The target is a putative bacterial pterin-4-alpha-carbinolamine dehydratase. The site on it consists of strand residues together with nearby helices and loops, and the binder is a 126-residue nanobody.

Target sequence: MSNLSDKKCIPCHDKSIRPLSSDKVSELLTEVRGWSIVPGGQKIEKQWIVKDFVTAVKFLNEITDVAEEEGHHPDILIENFNHVKVMFYTHNVGGLTENDFIMAAKVDKLFLWNR

Starting nanobody: QVQLQESGGGLVQAGGSLRLSCAASGNSEPFFLMGWYRQAPGKERELVASIFVDGTTYYADSVKGRFTISRDNAKNTVYLQMNSLKPEDTAVYYCAANDGDIIAIFDRGSFDFEYWGQGTQVTVSS

Computed backbone of the complex, before any changes:
Amino acid sequence: MSNLSDKKCIPCHDKSIRPLSSDKVSELLTEVRGWSIVPGGQKIEKQWIVKDFVTAVKFLNEITDVAEEEGHHPDILIENFNHVKVMFYTHNVGGLTENDFIMAAKVDKLFLWNR
Amino acid sequence: QVQLQESGGGLVQAGGSLRLSCAASGNSEPFFLMGWYRQAPGKERELVASIFVDGTTYYADSVKGRFTISRDNAKNTVYLQMNSLKPEDTAVYYCAANDGDIIAIFDRGSFDFEYWGQGTQVTVSS
């Protein structure tokens, strides 16, 4: 039982990257609360409501740091000034890989646990 | 230490009304988000209503039009006005609060909550 947030993403150009089975996707979804499959089955997404637009941009910048470190980048949308949506998928395979769930777990860890 | 204390539960006949109150203590600023959840025996806890510090509200479909959430930041209290009660509204009602700046949205529009009250029983007889 290793934490997904402690794992490292496999580089996106690695030829061993393969899409996850639906069984594995279902398993990994249980480890990242609040993430769901986008219709079409090829992406996962999560949403937050934040205090204000400045907080939304700060959240985006913190996600940026993780995405640059891991070399795996989300789609991010800020709408209605304080609604943030983050999506992950692996473009090279046209679907989901463990990298998408590793990133989801790292994003979740950005904001807490104590309190 | 943050504490939430519910009051106002009880037994009421179908079609009746109740008003729940939840007094909070131990926080220095008004909570960013407060809300009410309920849990009937053998069922999952579910969102009833939530209210942000700016007054923006969200309601479960099952209570929309019948229940009204409100808050009084000066009294550090959140309320749930429950009208047109039905037997299926029978549950333990929990007050909840979150003081974070970033609130995750979960299934069916529910939110992440940090603090919970001990609950108050609402029983609606037919």

Numbering runs sequentially along each chain and follows no antibody scheme. All structures and binding changes here come from a model's assessment of each mutant's interface, so they are computed rather than measured. Each mutant is built on and compared with the baseline, the best design so far.

## Mutant 1: A104L

Ala104, in the binder's CDR3 loop, only grazes target Lys46, Gln47 and Trp48. The predicted interface for A104L is far worse than that of the baseline. The model cannot place the mutant with confidence, which suggests that leucine needs more room than this spot beside the strand offers.

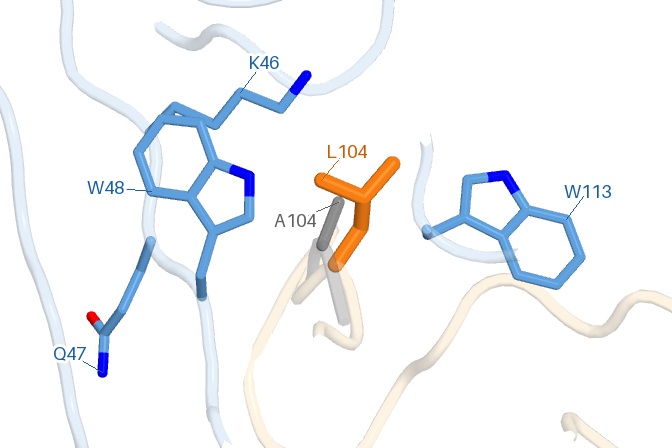
A104L beside target Lys46, Gln47 and Trp48, with the old side chain in gray, the new one in orange and target residues in blue. These views use one predicted model apiece and draw its polar contacts as dashes; the text goes by what most predictions agree on, which may be fewer bonds.

## Mutant 2: D101Y

Asp101 in CDR3 rests against target Lys51, and their backbones share a hydrogen bond. The predicted consequence of D101Y is weakened binding. Tyrosine keeps both contacts and adds a backbone hydrogen bond to target Asn114, so the contacts do not explain the drop. Losing a negative charge beside the lysine may be the cost.

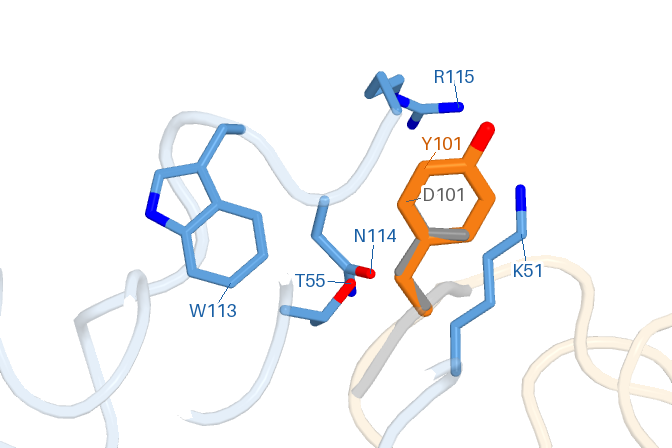
D101Y with target Lys51, Thr55 and Asn114.

## Mutant 3: I103V+E114N

Both swaps lie in CDR3, where Ile103 pairs its backbone with target Ile49 and Glu114 leans on target Arg115. For I103V+E114N, the model expects binding to rise, and this mutant becomes the baseline. Val103 keeps the backbone bond, while the binder's Asn114 hardly reaches Arg115. Valine's preference for extended backbones may help, but neither swap is tested alone, so neither can take the credit.

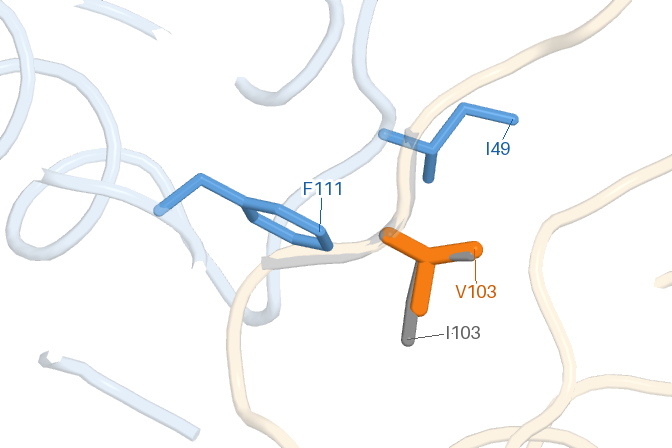
I103V with target Ile49 and Phe111.

## Mutant 4: F52Y+I105V

Phe52 in CDR2 lies against target Ile49. Ile105 in CDR3 touches target Gln47, Trp48 and Ile49, and bonds backbone to backbone with Gln47. The F52Y+I105V mutant is predicted to bind far worse. No reliable bound arrangement emerges. The added hydroxyl could be poorly placed, or the shorter valine could lose packing, and these effects cannot be separated.

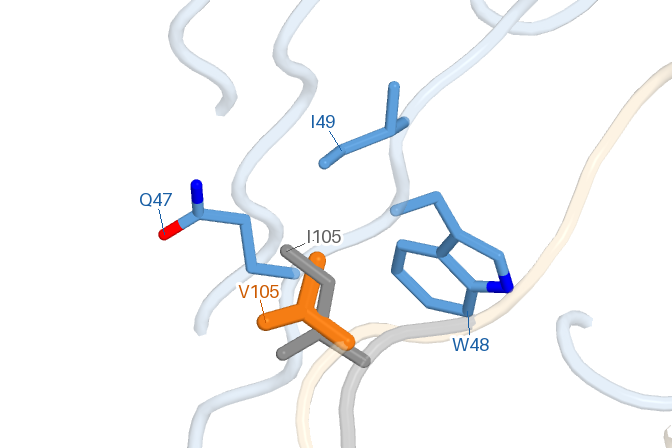
I105V with target Gln47, Trp48 and Ile49.

## Mutant 5: F32Y

Phe32 in CDR1 covers target Ile49, Val50 and Lys51. F32Y greatly weakens predicted binding, and the model no longer settles on a complex. Tyrosine adds only a hydroxyl, so this largely nonpolar contact probably accommodates a polar group badly.

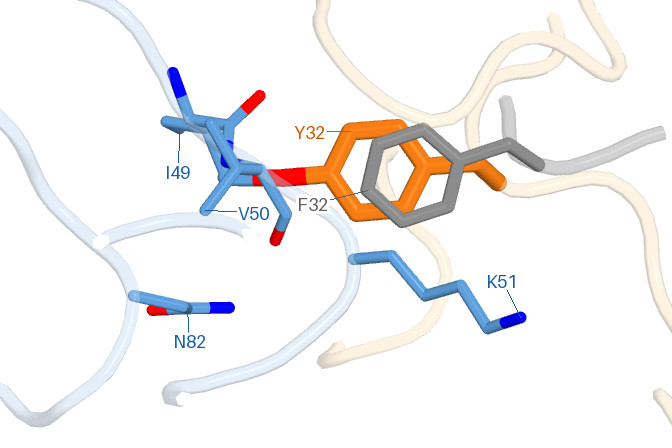
F32Y with target Ile49, Val50, Lys51 and Asn82.

## Mutant 6: A104M

The binder's Ala104 now lightly brushes target Lys46, Gln47, Trp48 and Phe111. The modelled interface for A104M falls far below the baseline's, with no dependable placement of the binder. Flexible methionine fares like branched leucine, pointing to size as the likely problem.

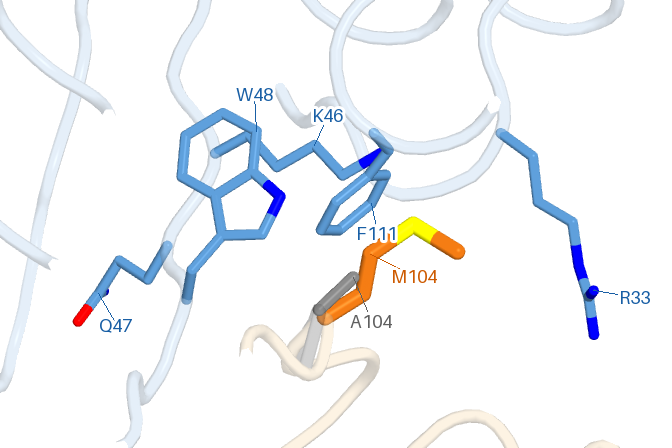
A104M with target Lys46, Gln47, Trp48 and Phe111.

## Mutant 7: F52L

This swap replaces the CDR2 ring that meets target Ile49. The expected result of F52L is weaker binding. Leu52 scarcely reaches Ile49, and other contacts shift. Binder Val103 picks up packing with Ile49, binder Ile102 trades target Phe111 for Trp113, and binder Asp112 moves its salt bridge from target Arg115 to Arg33. Leucine is probably too short to stand in for the ring.

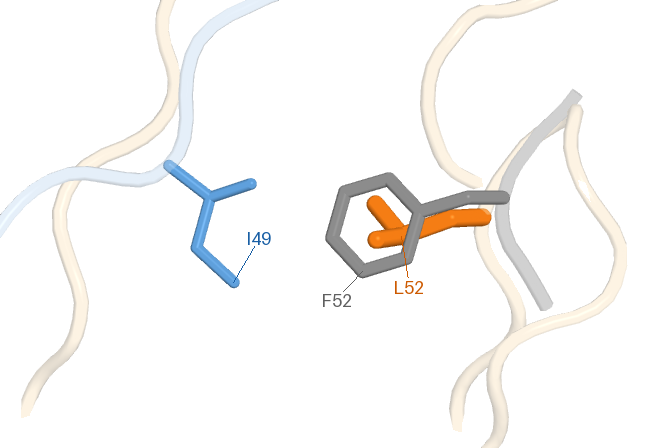
F52L with target Ile49.

## Mutant 8: F32L

Here leucine replaces the CDR1 ring lying over target Ile49, Val50 and Lys51. For F32L, the model expects binding to hold, and the baseline keeps Phe32. Leu32 retains Val50 and Lys51, but both it and the binder's Phe111 lose Ile49. Meanwhile binder Asp54 gains hydrogen bonds to target Asn82 and His83, and binder Asp101 forms a salt bridge with Lys51. These gains may offset the lost packing.

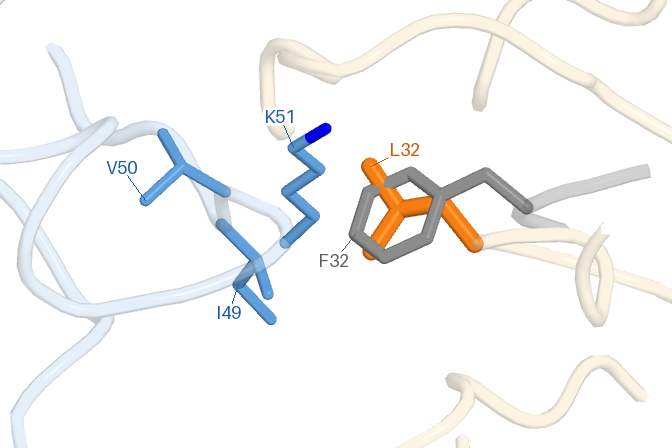
F32L with target Ile49, Val50 and Lys51.

## Mutant 9: F106L

Phe106 in CDR3 sits against Arg33 and Gly34 in a target loop. The F106L mutant is predicted to bind better and becomes the baseline. Leu106 keeps only Arg33, and binder Ile105 loses its packing with target Trp48. Lost contacts do not explain a gain, though a smaller side chain may fit this loop more easily.

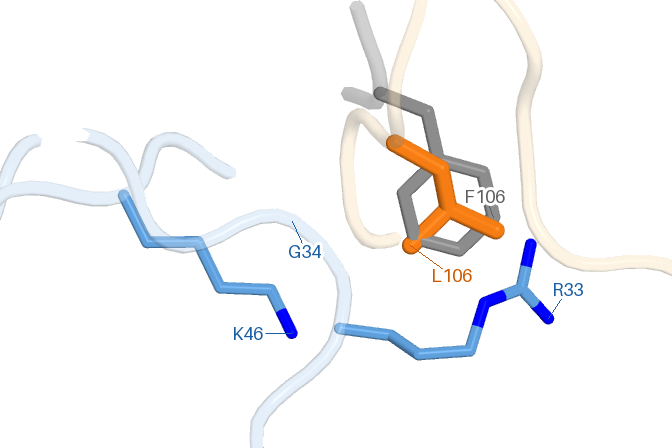
F106L with target Arg33, Gly34 and Lys46.

## Mutant 10: D101N+D107T

In CDR3, Asp101 has its backbone bond and packing with target Lys51, while Asp107 just skims target Gly34. D101N+D107T sharply weakens computed binding, leaving no trustworthy complex to inspect. Removing two negative charges may hurt at a site rich in lysine and arginine, but either swap could be responsible.

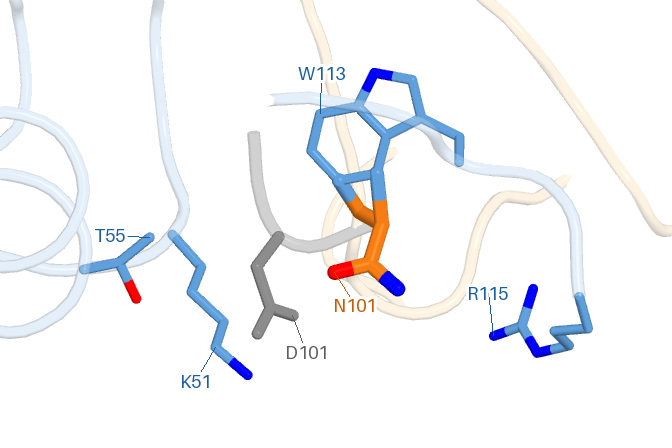
D101N with target Lys51, Thr55, Trp113 and Arg115.

## Mutant 11: G100N

Gly100 in CDR3 makes no consistent contact with the target. The predicted interface for G100N is about equal to the baseline's, and the swap is not kept. Asn100 makes no lasting contact either, which probably explains the tolerance.

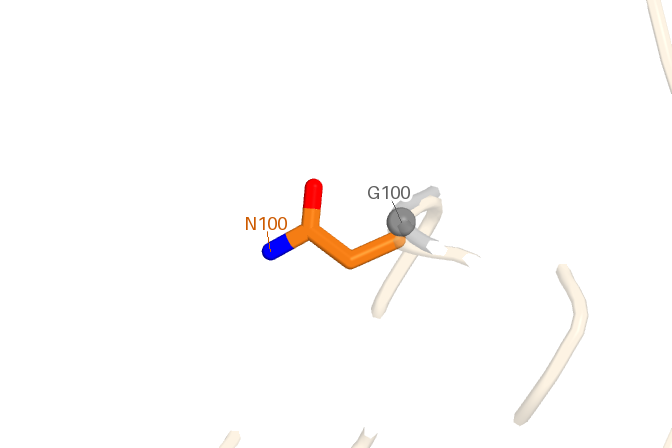
G100N, with no target residue near enough to draw.

## Mutant 12: D101E

This swap lengthens the binder's acidic side chain next to target Lys51. The modelled consequence of D101E is preserved binding, and Asp101 stays. Glu101 keeps the backbone bond and packing and adds a salt bridge to Lys51. The cost of desolvating and ordering the longer side chain may cancel that benefit.

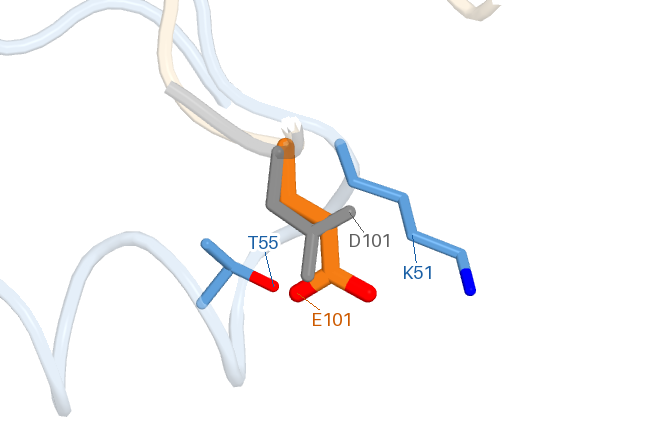
D101E with target Lys51 and Thr55.

## Mutant 13: F31I

Phe31 in CDR1 has no stable partner on the target. For F31I, the model expects little change in binding, and the baseline stands. Ile31 also stays clear, suggesting that this position contributes little despite adjoining Phe32.

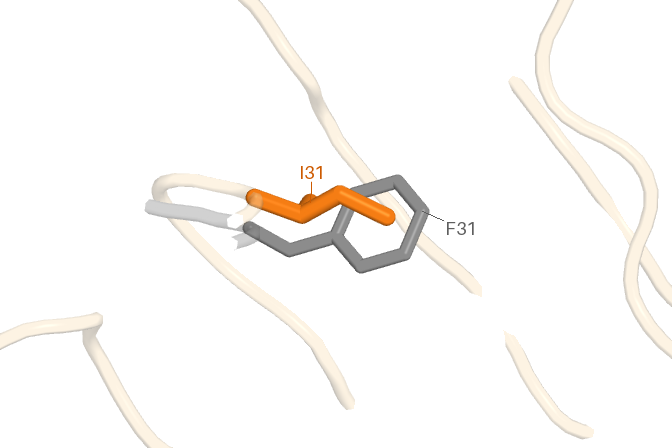
F31I, with no target residue close enough to show.

## Mutant 14: D101E+I105R

Binder Asp101 engages target Lys51, and binder Ile105 touches target Gln47 and Ile49. The D101E+I105R mutant is predicted to bind about equally well and is not carried forward. Glu101 again forms its salt bridge. Arg105 keeps the backbone bond and packing with Gln47 but loses Ile49. Binder Ala104 gains packing with target Trp48, while binder Asp112 loses its bridge to target Arg115. Since D101E alone is neutral, I105R appears tolerated, perhaps because the backbone does much of the work here.

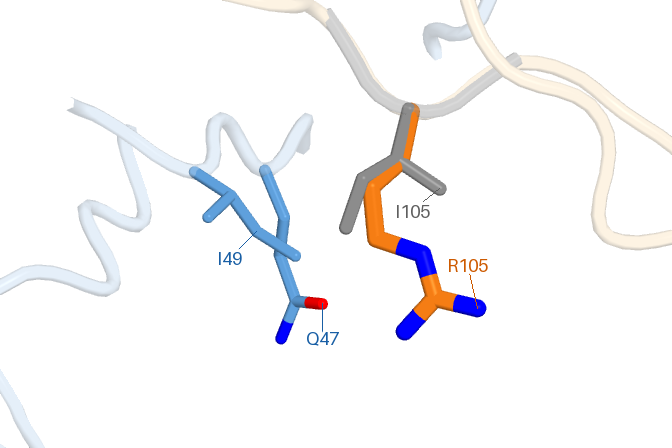
I105R with target Gln47 and Ile49.

## Mutant 15: F32Q

Glutamine replaces the binder's Phe32, which spans target Ile49, Val50 and Lys51. F32Q greatly weakens predicted binding. Gln32 hydrogen bonds to the Val50 backbone and still touches Lys51, but neither it nor the binder's Phe111 packs against Ile49. Leucine gives up those Ile49 contacts without a net penalty, so polarity is the likelier cause, consistent with the tyrosine result.

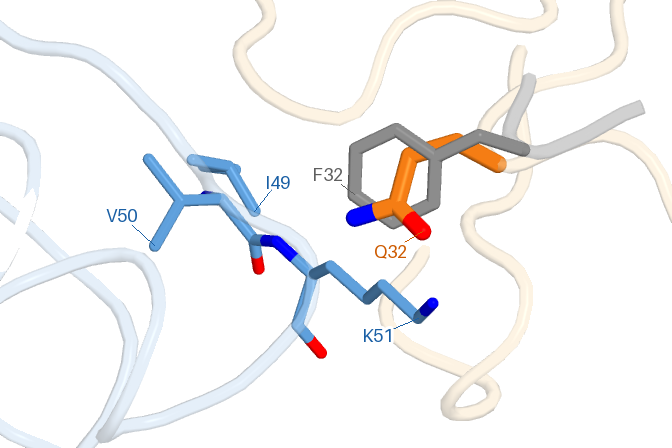
F32Q with target Ile49, Val50 and Lys51.

## What the target wants

The best design overall is mutant 9, which carries I103V+F106L+E114N. It is predicted to bind far better than the start, with moderate confidence in the modelled interface.

Final nanobody: QVQLQESGGGLVQAGGSLRLSCAASGNSEPFFLMGWYRQAPGKERELVASIFVDGTTYYADSVKGRFTISRDNAKNTVYLQMNSLKPEDTAVYYCAANDGDIVAILDRGSFDFNYWGQGTQVTVSS

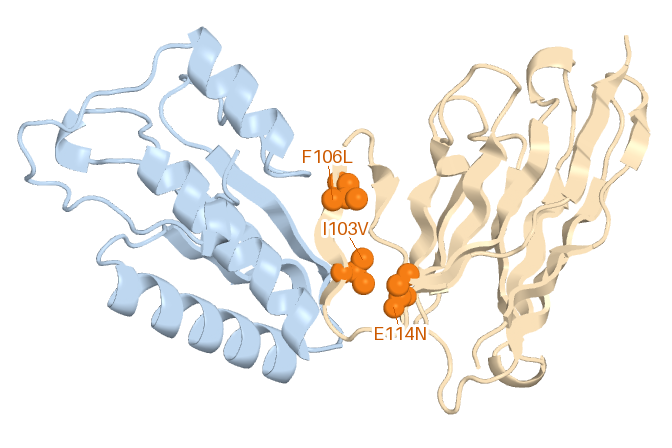
The final complex, with the target in pale blue, the binder in pale orange and the side chains changed by I103V+F106L+E114N as orange spheres.

The predictions favor a CDR3 that runs along the target strand, with binder residues 101, 103 and 105 making backbone hydrogen bonds to target Lys51, Ile49 and Gln47. Binder Ile102, never varied, nestles among target Trp48, Val50, Thr55, Phe59 and Phe111. The binder's Phe32, Phe52, Tyr58 and Phe111 gather around target Ile49, and its Asp112 forms a salt bridge with target Arg115.

On the binder, the favored side chains are nonpolar phenylalanine or leucine at 32, phenylalanine at 52, an acid at 101, small alanine at 104 and leucine over phenylalanine at 106, with Val103 and Asn114 supported only as a pair. Positions 31 and 100 tolerate the swaps tried, and 105 appears to accept arginine. The predictions argue against bulk at 104, polar groups at 32, leucine at 52, tyrosine at 101, and the combinations F52Y+I105V and D101N+D107T.